Engineering an antibody Fv against a cold-shock protein

The target was a cold-shock protein from Pseudomonadota, a member of a family of small nucleic acid-binding proteins. Its site combined aromatic, aliphatic and polar side chains on the strands with polar and charged ones in the adjoining loops.

Target sequence: MTGTGTTKWYNMHKGIGFITHDGSKEDVIVRLATLHAAGLAQLAEGQRLEFEARMGSQGLEAIMVRPI

Starting Fv: VH: EVQLVQSGAEVKKPGSSVKVSCKASGYTFRLEFLSWVRQAPGQGLEWMGEILPAVDRTYYAQKFQGRVTITADESTSTAYMELSSLRSEDTAVYYCARYNDGDETFDYWGQGTLVTVSS VL: NFMLTQPHSVSESPGKTVTISCTRSSGSIGSDYVQWYQQRPGSAPTTVIYRNSNRPSGVPDRFSGSIDSSSNSASLTISGLKTEDEADYYCQSYDISLNAYVFGGGTKLTVL

The predicted pose of the binder on its target:
Amino acid sequence: MTGTGTTKWYNMHKGIGFITHDGSKEDVIVRLATLHAAGLAQLAEGQRLEFEARMGSQGLEAIMVRPI
Amino acid sequence: EVQLVQSGAEVKKPGSSVKVSCKASGYTFRLEFLSWVRQAPGQGLEWMGEILPAVDRTYYAQKFQGRVTITADESTSTAYMELSSLRSEDTAVYYCARYNDGDETFDYWGQGTLVTVSS
Amino acid sequence: NFMLTQPHSVSESPGKTVTISCTRSSGSIGSDYVQWYQQRPGSAPTTVIYRNSNRPSGVPDRFSGSIDSSSNSASLTISGLKTEDEADYYCQSYDISLNAYVFGGGTKLTVL
């Protein structure tokens, strides 16, 4: 899945958070490793992102993000 | 409106286990950390551990490692805390509390469950 | 591993101001935000201050929070004390090294 969305929350201490996909309103897991690959250390609530997601065992997860 | 409703009071013998439930409503249960916090009579608040239901990720306070298990059932929006090898010192009110990552605070609490451990 | 130390009790008269301290034993008080909770007898705690100094909706502006790096402490200040402010108060912070929340020992506020 490729799309745009908004950071619901990200906990920098725990290295996990969620993006809400604009169109489907599905929740997408975002992890620290994906942020680091994009040159980011954290996300603020409300941060706009372009992302690519893949379905995993725990639901949709972002594999790439980019601030927009 | 957000609500956390806990199971009723329990009386337990030393060496046994207790499992307390916390049914959530009014928010997306799977997407928020939920913690367990206990309070012995006349004592302070003591954080026990947490779960993020969406990813089944748990963290436990060192004091409770090996005795506490926190689980969640997304289909019923219910979290559970099980404490094993009970001692009289485990007599306390046990609270579940939702952690709001935006505000960085425990913003909603259950009503508390009294667990009494006596011989 | 750090502890948060609070006075066991404080008391003051209605209309006066009280300050409850919360001292961090190791590492900087500024390393993570400090929250404050009010607990009345028989009830669950409720947030009165989050992220050092912010008030939730419905909490009166006579409640304020601050950080003092020189004393390595946080403070809850309640002005214009009312009898309904009589409660236990807890500070709380986060220990990243243990992935654990830390509560202070609690302070009983008595309003004369």
């Amino acid at each position: 899945m490729t799309g745009t969305g908004t950071t619901k929350w990200y906990n920098m201490h725990k290295g996990i958070g969620f993006i809400t996909h604009d169109g489907s309103k599905e929740d997408v897991i975002v992890r620290l490793a994906t942020l680091h690959a994009a040159g980011l250390a954290q996300l603020a609530e409300g941060q706009r992102l372009e992302f690519e997601a893949r379905m995993g065992s725990q639901g949709l997860e972002a594999i790439m993000v980019r601030p927009i | 409106e957000v609500q956390l409703v806990q199971s009723g009071a329990e009386v337990k013998k030393p060496g046994s286990s207790v499992k307390v439930s916390c049914k959530a409503s009014g928010y997306t249960f799977r997407l928020e950390f939920l913690s367990w916090v206990r309070q012995a009579p006349g004592q302070g608040l003591e954080w026990m551990g947490e779960i993020l239901p969406a990813v089944d990720r748990t963290y436990y306070a060192q004091k409770f490692q090996g005795r506490v298990t926190i689980t969640a059932d997304e289909s019923t929006s219910t979290a559970y805390m099980e404490l094993s090898s009970l001692r009289s010192e485990d007599t306390a009110v046990y609270y579940c509390a939702r952690y709001n990552d935006g505000d960085e605070t425990f913003d909603y609490w259950g009503q508390g469950t009294l667990v009494t451990v006596s011989s | 591993n750090f502890m948060l130390t609070q006075p066991h009790s404080v008391s003051e008269s209605p209309g006066k101001t009280v300050t409850i301290s919360c001292t961090r034993s190791s590492g900087s008080i500024g390393s993570d935000y400090v929250q404050w909770y009010q607990q009345r007898p028989g009830s669950a705690p409720t947030t009165v201050i989050y992220r050092n100094s912010n008030r939730p909706s419905g909490v009166p502006d006579r409640f304020s929070g601050s950080i003092d790096s020189s004393s390595n402490s946080a403070s809850l200040t309640i002005s214009g004390l009312k009898t309904e402010d009589e409660a236990d108060y807890y500070c709380q912070s986060y220990d990243i090294s243990l992935n654990a929340y830390v509560f202070g020992g609690g302070t009983k506020l008595t309003v004369l």

All structures and effects on binding were computed, not measured, and may be mistaken. Residues are numbered sequentially along each chain. Antibody residues carry HC (heavy chain) or LC (light chain), and all others belong to the target. Each mutant was made from and compared with the working design, initially the starting Fv.

HC p.Ala54Val + LC p.Ile96Gln underperformed in silico. HC Val54 lay against Phe18 as alanine had, and LC Gln96 added hydrogen bonds to His13, but HC Val55 lost Ile29. The bulkier valine may have displaced its neighbour, although neither substitution was tested alone.

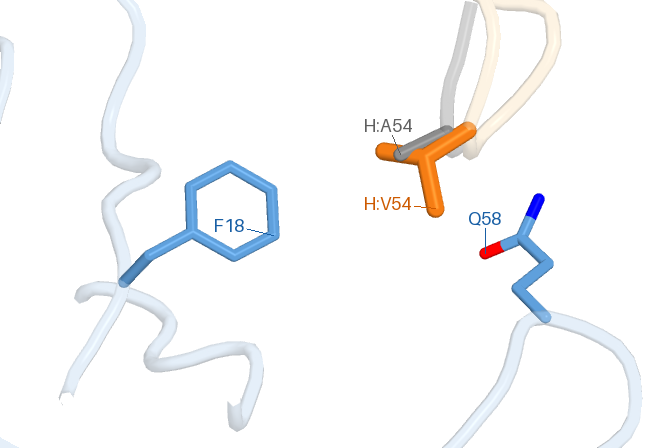
HC p.Ala54Val near Phe18 and Gln58, with the old side chain gray, the new one orange and target residues blue. Dashes in these pictures mark polar contacts in a single prediction; the text follows the consensus of the predictions, so the two can differ.

HC p.Arg30Tyr + HC p.Leu52Trp + LC p.Ile96Asn was expected to reduce affinity greatly, and no reliable complex emerged. HC Leu52 had nestled among Trp9, Ile16 and Phe18, where tryptophan may have been too large.

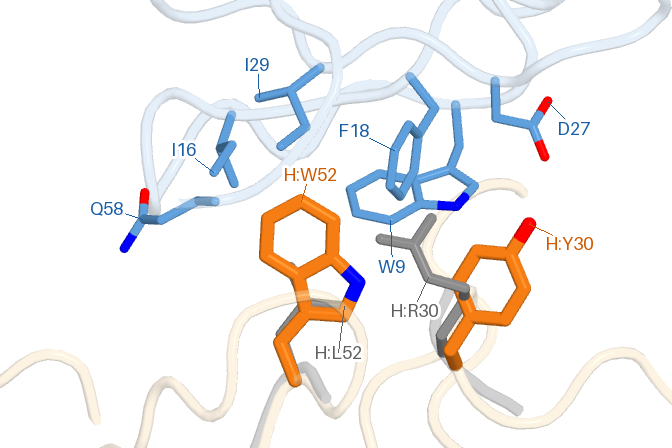
HC p.Leu52Trp + HC p.Arg30Tyr with Trp9, Ile16, Phe18, Asp27 and Gln58.

HC p.Val55Ile + HC p.Arg57Leu + LC p.Asp32His left predicted affinity about unchanged and was not kept. Removing HC Arg57 took a positive charge away from Arg31 but sacrificed a hydrogen bond to the Lys14 backbone. Hydrogen bonds to Gln58 and His13 and some packing on Ile16 also disappeared, so gains and losses may have cancelled.

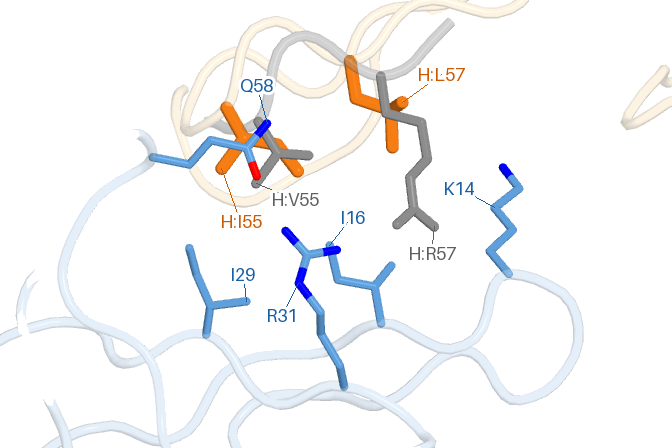
HC p.Val55Ile + HC p.Arg57Leu with Lys14, Ile16, Ile29, Arg31 and Gln58.

HC p.Leu31Phe + LC p.Tyr94Gly + LC p.Tyr101Arg underperformed severely in silico, leaving the binding geometry uncertain. HC Leu31 had fitted against Lys8, Phe18 and Asp27, and both tyrosines had contacted Lys14. Crowding, lost packing or a new positive charge near that lysine could each have contributed.

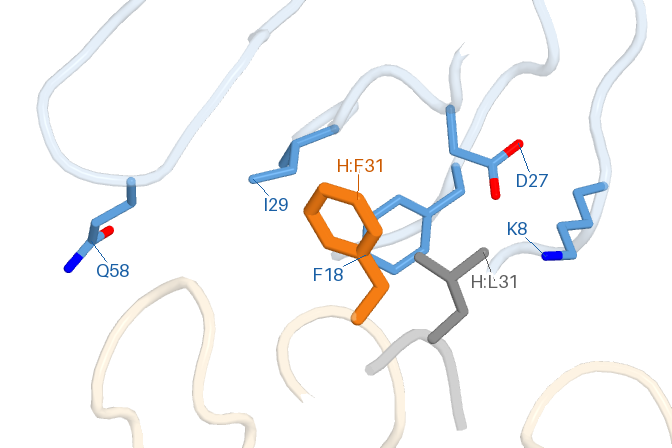
HC p.Leu31Phe beside Lys8, Phe18 and Asp27.

HC p.Phe33Met + HC p.Leu52Trp + LC p.Asp32Asn was expected to reduce affinity sharply and could not be placed with confidence. The two original heavy-chain residues had both covered Trp9 and Ile16, suggesting that this surface required shape as well as hydrophobicity.

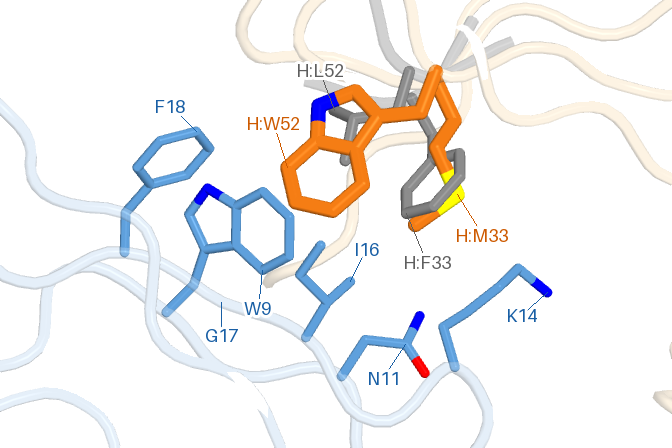
HC p.Leu52Trp + HC p.Phe33Met with Trp9, Lys14, Ile16 and Phe18.

HC p.Arg57Ala + LC p.Asn99Ser roughly matched the working design in silico and was set aside. Neither new residue held a steady target contact. The contacts of HC Arg57 with Lys14 and Ile16 thus seemed dispensable, perhaps because repulsion from Arg31 offset them.

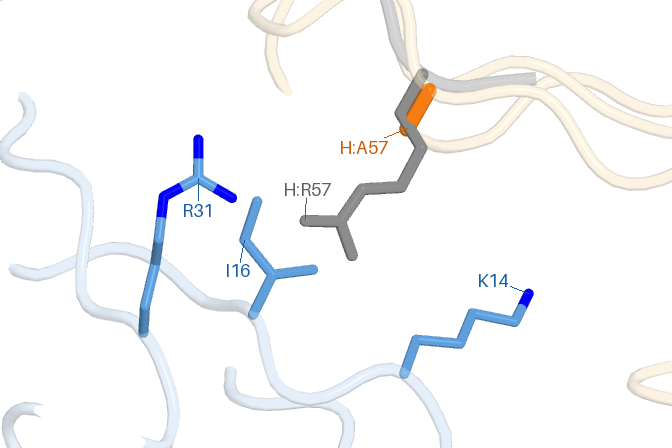
HC p.Arg57Ala near Lys14, Ile16 and Arg31.

HC p.Asp101Gln + LC p.Tyr94Phe was expected to enhance affinity and became the working design. HC Gln101 preserved the packing on Trp9 and the hydrogen bond to Asn11, while LC Phe94 retained Lys14 but, in this model, not His13. The contacts did not explain the gain, though a neutral amide may be easier than a carboxylate to bury against tryptophan.

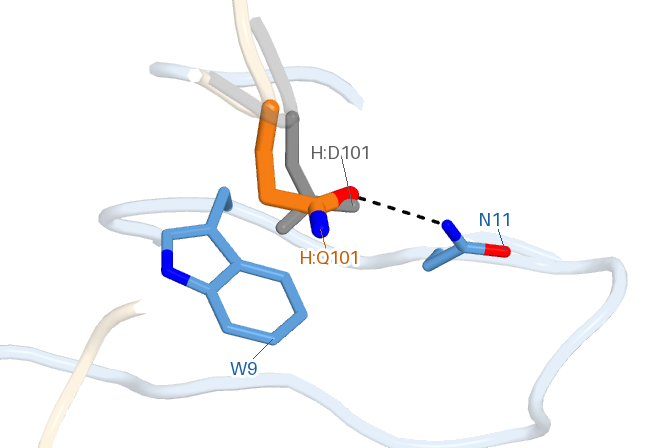
HC p.Asp101Gln beside Trp9 and Asn11.

HC p.Arg57Gln + HC p.Gly102Ser + LC p.Ile96Val outperformed that design in silico and was carried forward. HC Ser102 hydrogen-bonded to Glu45, which glycine had scarcely reached. HC Gln57 removed the like charge near Arg31, HC Tyr59 gained packing on Lys14, and LC Val96 stayed against His13. Since earlier mutants lacking the arginine had brought no gain, the new contacts were plausible contributors.

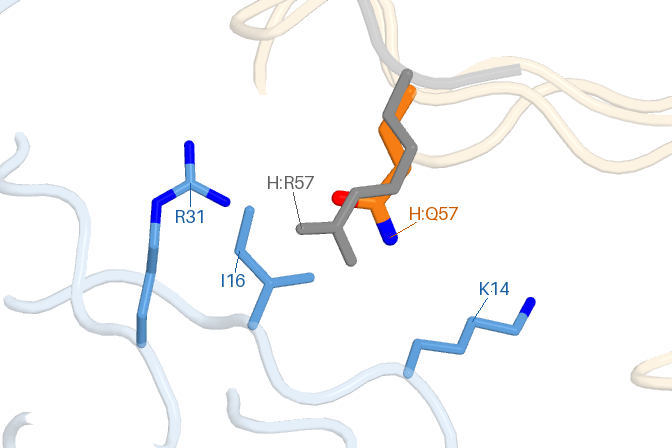
HC p.Arg57Gln near Lys14, Ile16 and Arg31.

HC p.Leu34Ile + HC p.Ser102Lys + LC p.Asn99Asp was expected to reduce affinity. HC Lys102 formed a salt bridge with Glu45, but LC Asp99 only grazed Lys14, which also lost its packing with LC Phe94 and its hydrogen bond to LC Tyr101. These losses may have outweighed the new ion pair.

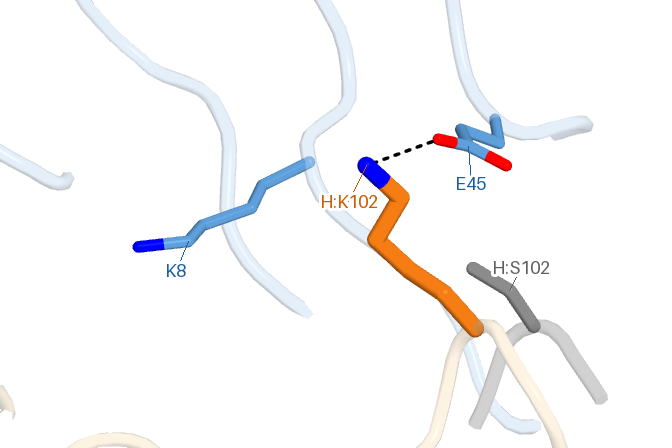
HC p.Ser102Lys with Lys8 and Glu45.

LC p.Phe94Leu + LC p.Val96Phe underperformed by a wide margin in silico. Both new residues still met His13, but LC Leu94 did not reach Lys14, and LC Tyr101 lost its bond to that lysine. A ring at LC 96 apparently could not replace one at LC 94.

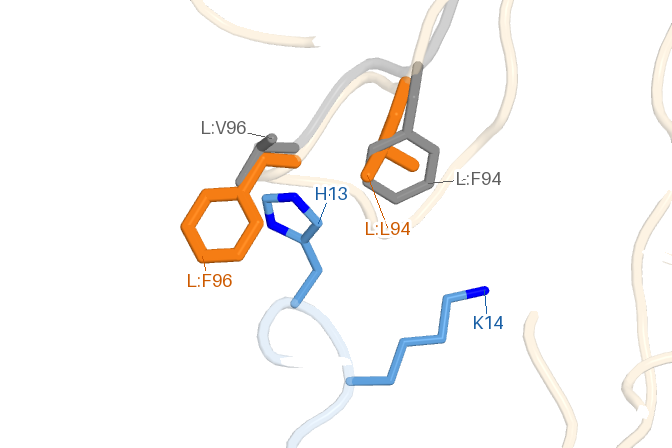
LC p.Phe94Leu + LC p.Val96Phe beside His13 and Lys14.

With HC p.Ser102Lys + LC p.Gly30Thr + LC p.Asn99Asp, reduced affinity was expected. LC 30 remained clear of the target. Once more, a salt bridge to Glu45 came with weaker light-chain contact at Lys14, implicating the two recurring substitutions without separating them.

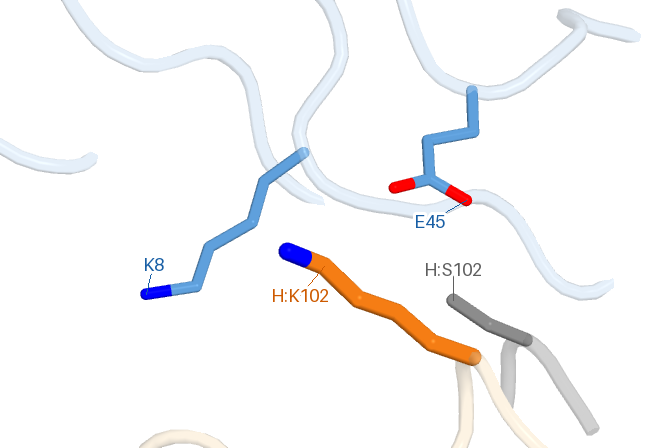
HC p.Ser102Lys near Lys8 and Glu45.

HC p.Ser102Lys + LC p.Asp32Glu + LC p.Asn99Asp underperformed in silico. Here LC Asp99 paired with Lys14 and LC Glu32 hydrogen-bonded to His13, but HC Lys102 hardly met Glu45. LC Val96 lost His13 and LC Tyr101 lost its bond to Lys14, so new polar contacts again came at the expense of existing ones.

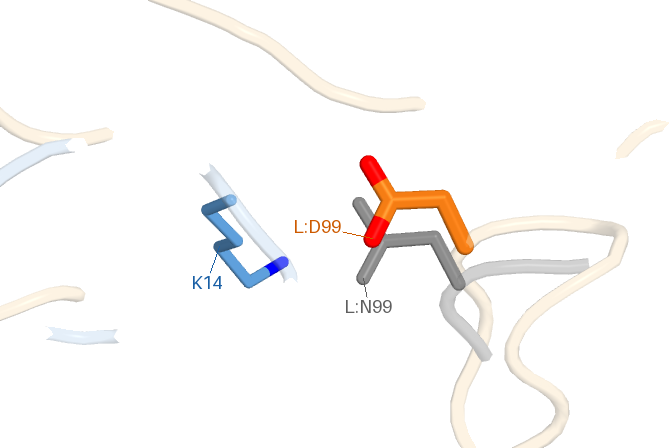
LC p.Asn99Asp beside Lys14.

HC p.Tyr99Asn + HC p.Glu104Ser + LC p.Asp32Glu was expected to enhance affinity and became the working design. LC Glu32, one methylene longer than aspartate, turned a marginal contact with His13 into a hydrogen bond, although LC Phe94 and LC Asn99 lost their packing on Lys14. Neither heavy-chain position engaged the target before or after, but effects on loop shape could not be excluded.

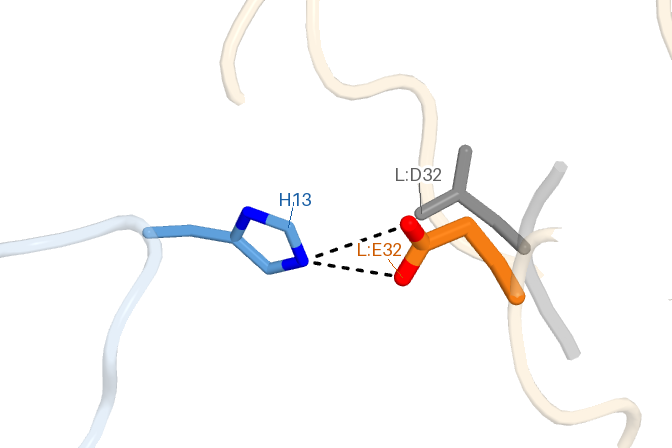
LC p.Asp32Glu beside His13.

HC p.Phe33Gln + HC p.Leu52Glu underperformed heavily in silico. The new residues offered Lys14 a hydrogen bond and a salt bridge but gave up packing on Trp9, Ile16 and Phe18. Contacts with Ile29 and Glu45 also lapsed. Polar bonds to a lysine seemed poor compensation for uncovering a hydrophobic patch.

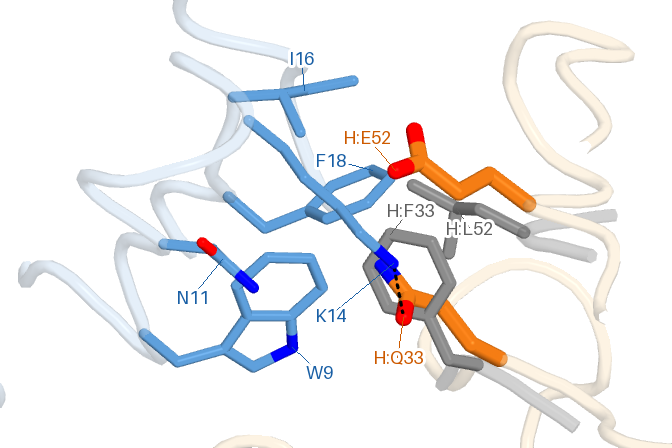
HC p.Leu52Glu + HC p.Phe33Gln with Trp9, Lys14, Ile16 and Phe18.

HC p.Leu31Val + HC p.Leu52Asp + LC p.Tyr101Asp was expected to reduce affinity. The shorter HC Val31 kept the backbone hydrogen bond to Trp9 but lost Lys8, and HC Asp52 merely brushed Ile16. The Ile29 and Glu45 contacts lapsed again. LC Tyr101 had by then been only marginally engaged, so lost heavy-chain packing was the likelier cause.

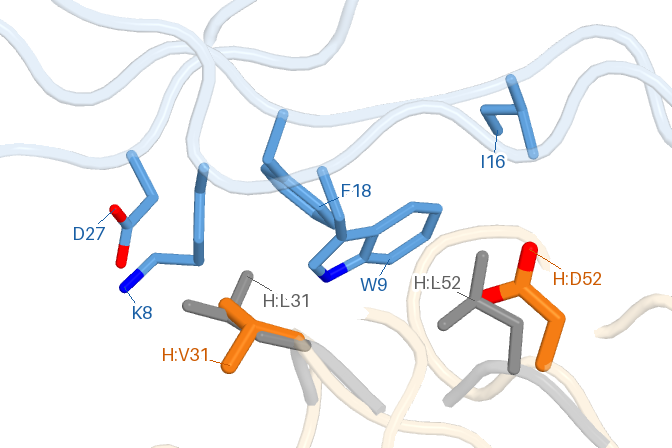
HC p.Leu31Val + HC p.Leu52Asp with Lys8, Trp9, Ile16, Phe18 and Asp27.

For HC p.Gln101Gly + LC p.Phe94Leu, the expected reduction in affinity was large. Glycine bonded to Asn11 through its backbone but had no side chain to cover Trp9, and HC Ser102 lost its bond to Glu45, possibly through greater loop flexibility. LC Leu94 still met His13, though it may have shared in the loss.

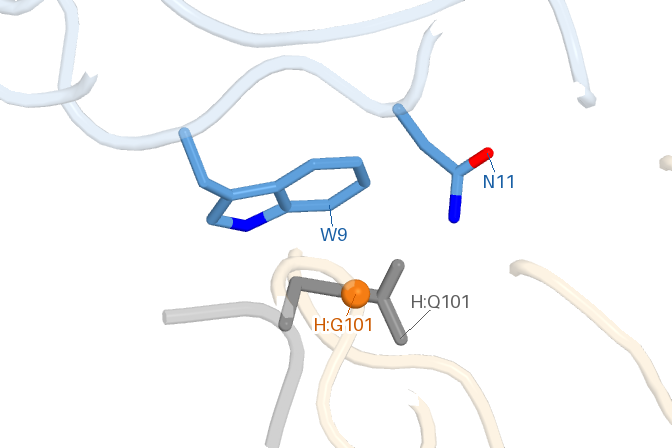
HC p.Gln101Gly beside Trp9 and Asn11.

HC p.Leu52Asp + HC p.Tyr59Thr underperformed markedly in silico and yielded no dependable model of the complex. Aspartate presumably suited the hydrophobic patch poorly, while threonine may have been too short to replace the tyrosine against Lys14.

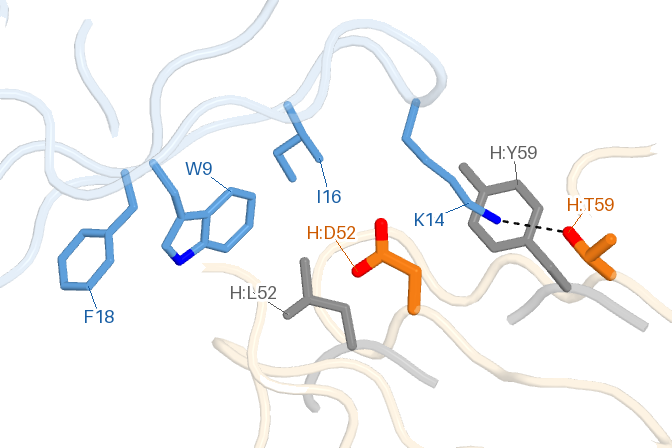
HC p.Leu52Asp + HC p.Tyr59Thr with Trp9, Lys14, Ile16 and Phe18.

HC p.Gln101Arg + HC p.Ser102Glu was expected to reduce affinity greatly. HC Arg101 still covered Trp9 and made a backbone hydrogen bond with Asn11, but HC Glu102 put a negative charge beside Glu45 in place of a hydrogen bond. Repulsion was a likely cause, and HC Arg30 also lost its bond to the Gln58 backbone.

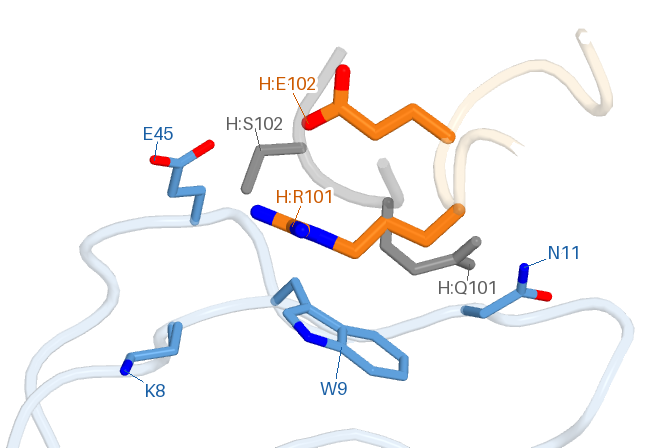
HC p.Gln101Arg + HC p.Ser102Glu with Lys8, Trp9, Asn11 and Glu45.

The best design overall carried HC p.Arg57Gln + p.Tyr99Asn + p.Asp101Gln + p.Gly102Ser + p.Glu104Ser and LC p.Asp32Glu + p.Tyr94Phe + p.Ile96Val. It far outperformed the starting Fv in silico, and its interface was predicted with confidence.

Final Fv: VH: EVQLVQSGAEVKKPGSSVKVSCKASGYTFRLEFLSWVRQAPGQGLEWMGEILPAVDQTYYAQKFQGRVTITADESTSTAYMELSSLRSEDTAVYYCARNNQSDSTFDYWGQGTLVTVSS VL: NFMLTQPHSVSESPGKTVTISCTRSSGSIGSEYVQWYQQRPGSAPTTVIYRNSNRPSGVPDRFSGSIDSSSNSASLTISGLKTEDEADYYCQSFDVSLNAYVFGGGTKLTVL

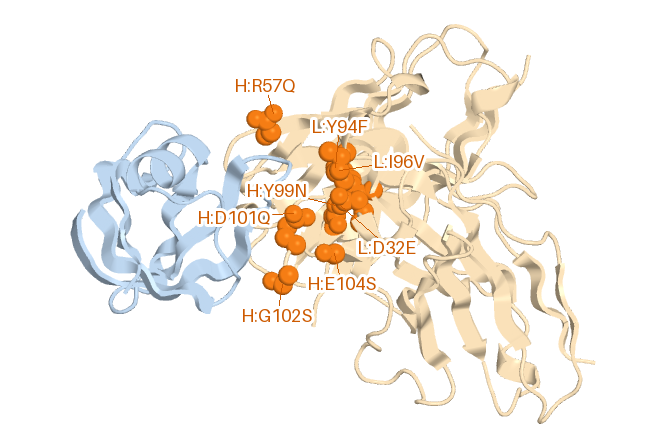
The final complex, with the target pale blue, the Fv pale orange and side chains that differ from the start as orange spheres.

The predictions favored a binder that covered Trp9, Ile16 and Phe18 with closely fitting hydrophobic side chains: HC Leu31, Phe33, Leu52, Ala54 and Val55. Around this core they favored a neutral glutamine at HC 101 for Trp9 and Asn11, a small hydrogen-bond donor at HC 102 for Glu45, and a neutral residue at HC 57 near Arg31. His13 was held by LC Glu32, Phe94 and Val96, and Lys14 by HC Tyr59 and a salt bridge from HC Glu50, which was never varied.

The predictions disfavored mutants with tryptophan or an acid at HC 52, glycine at HC 101, either charge at HC 102, or no aromatic ring at HC 33 or LC 94. Because substitutions always came in groups, these preferences remained inferences, but added salt bridges repeatedly failed to improve predicted affinity when existing packing was lost.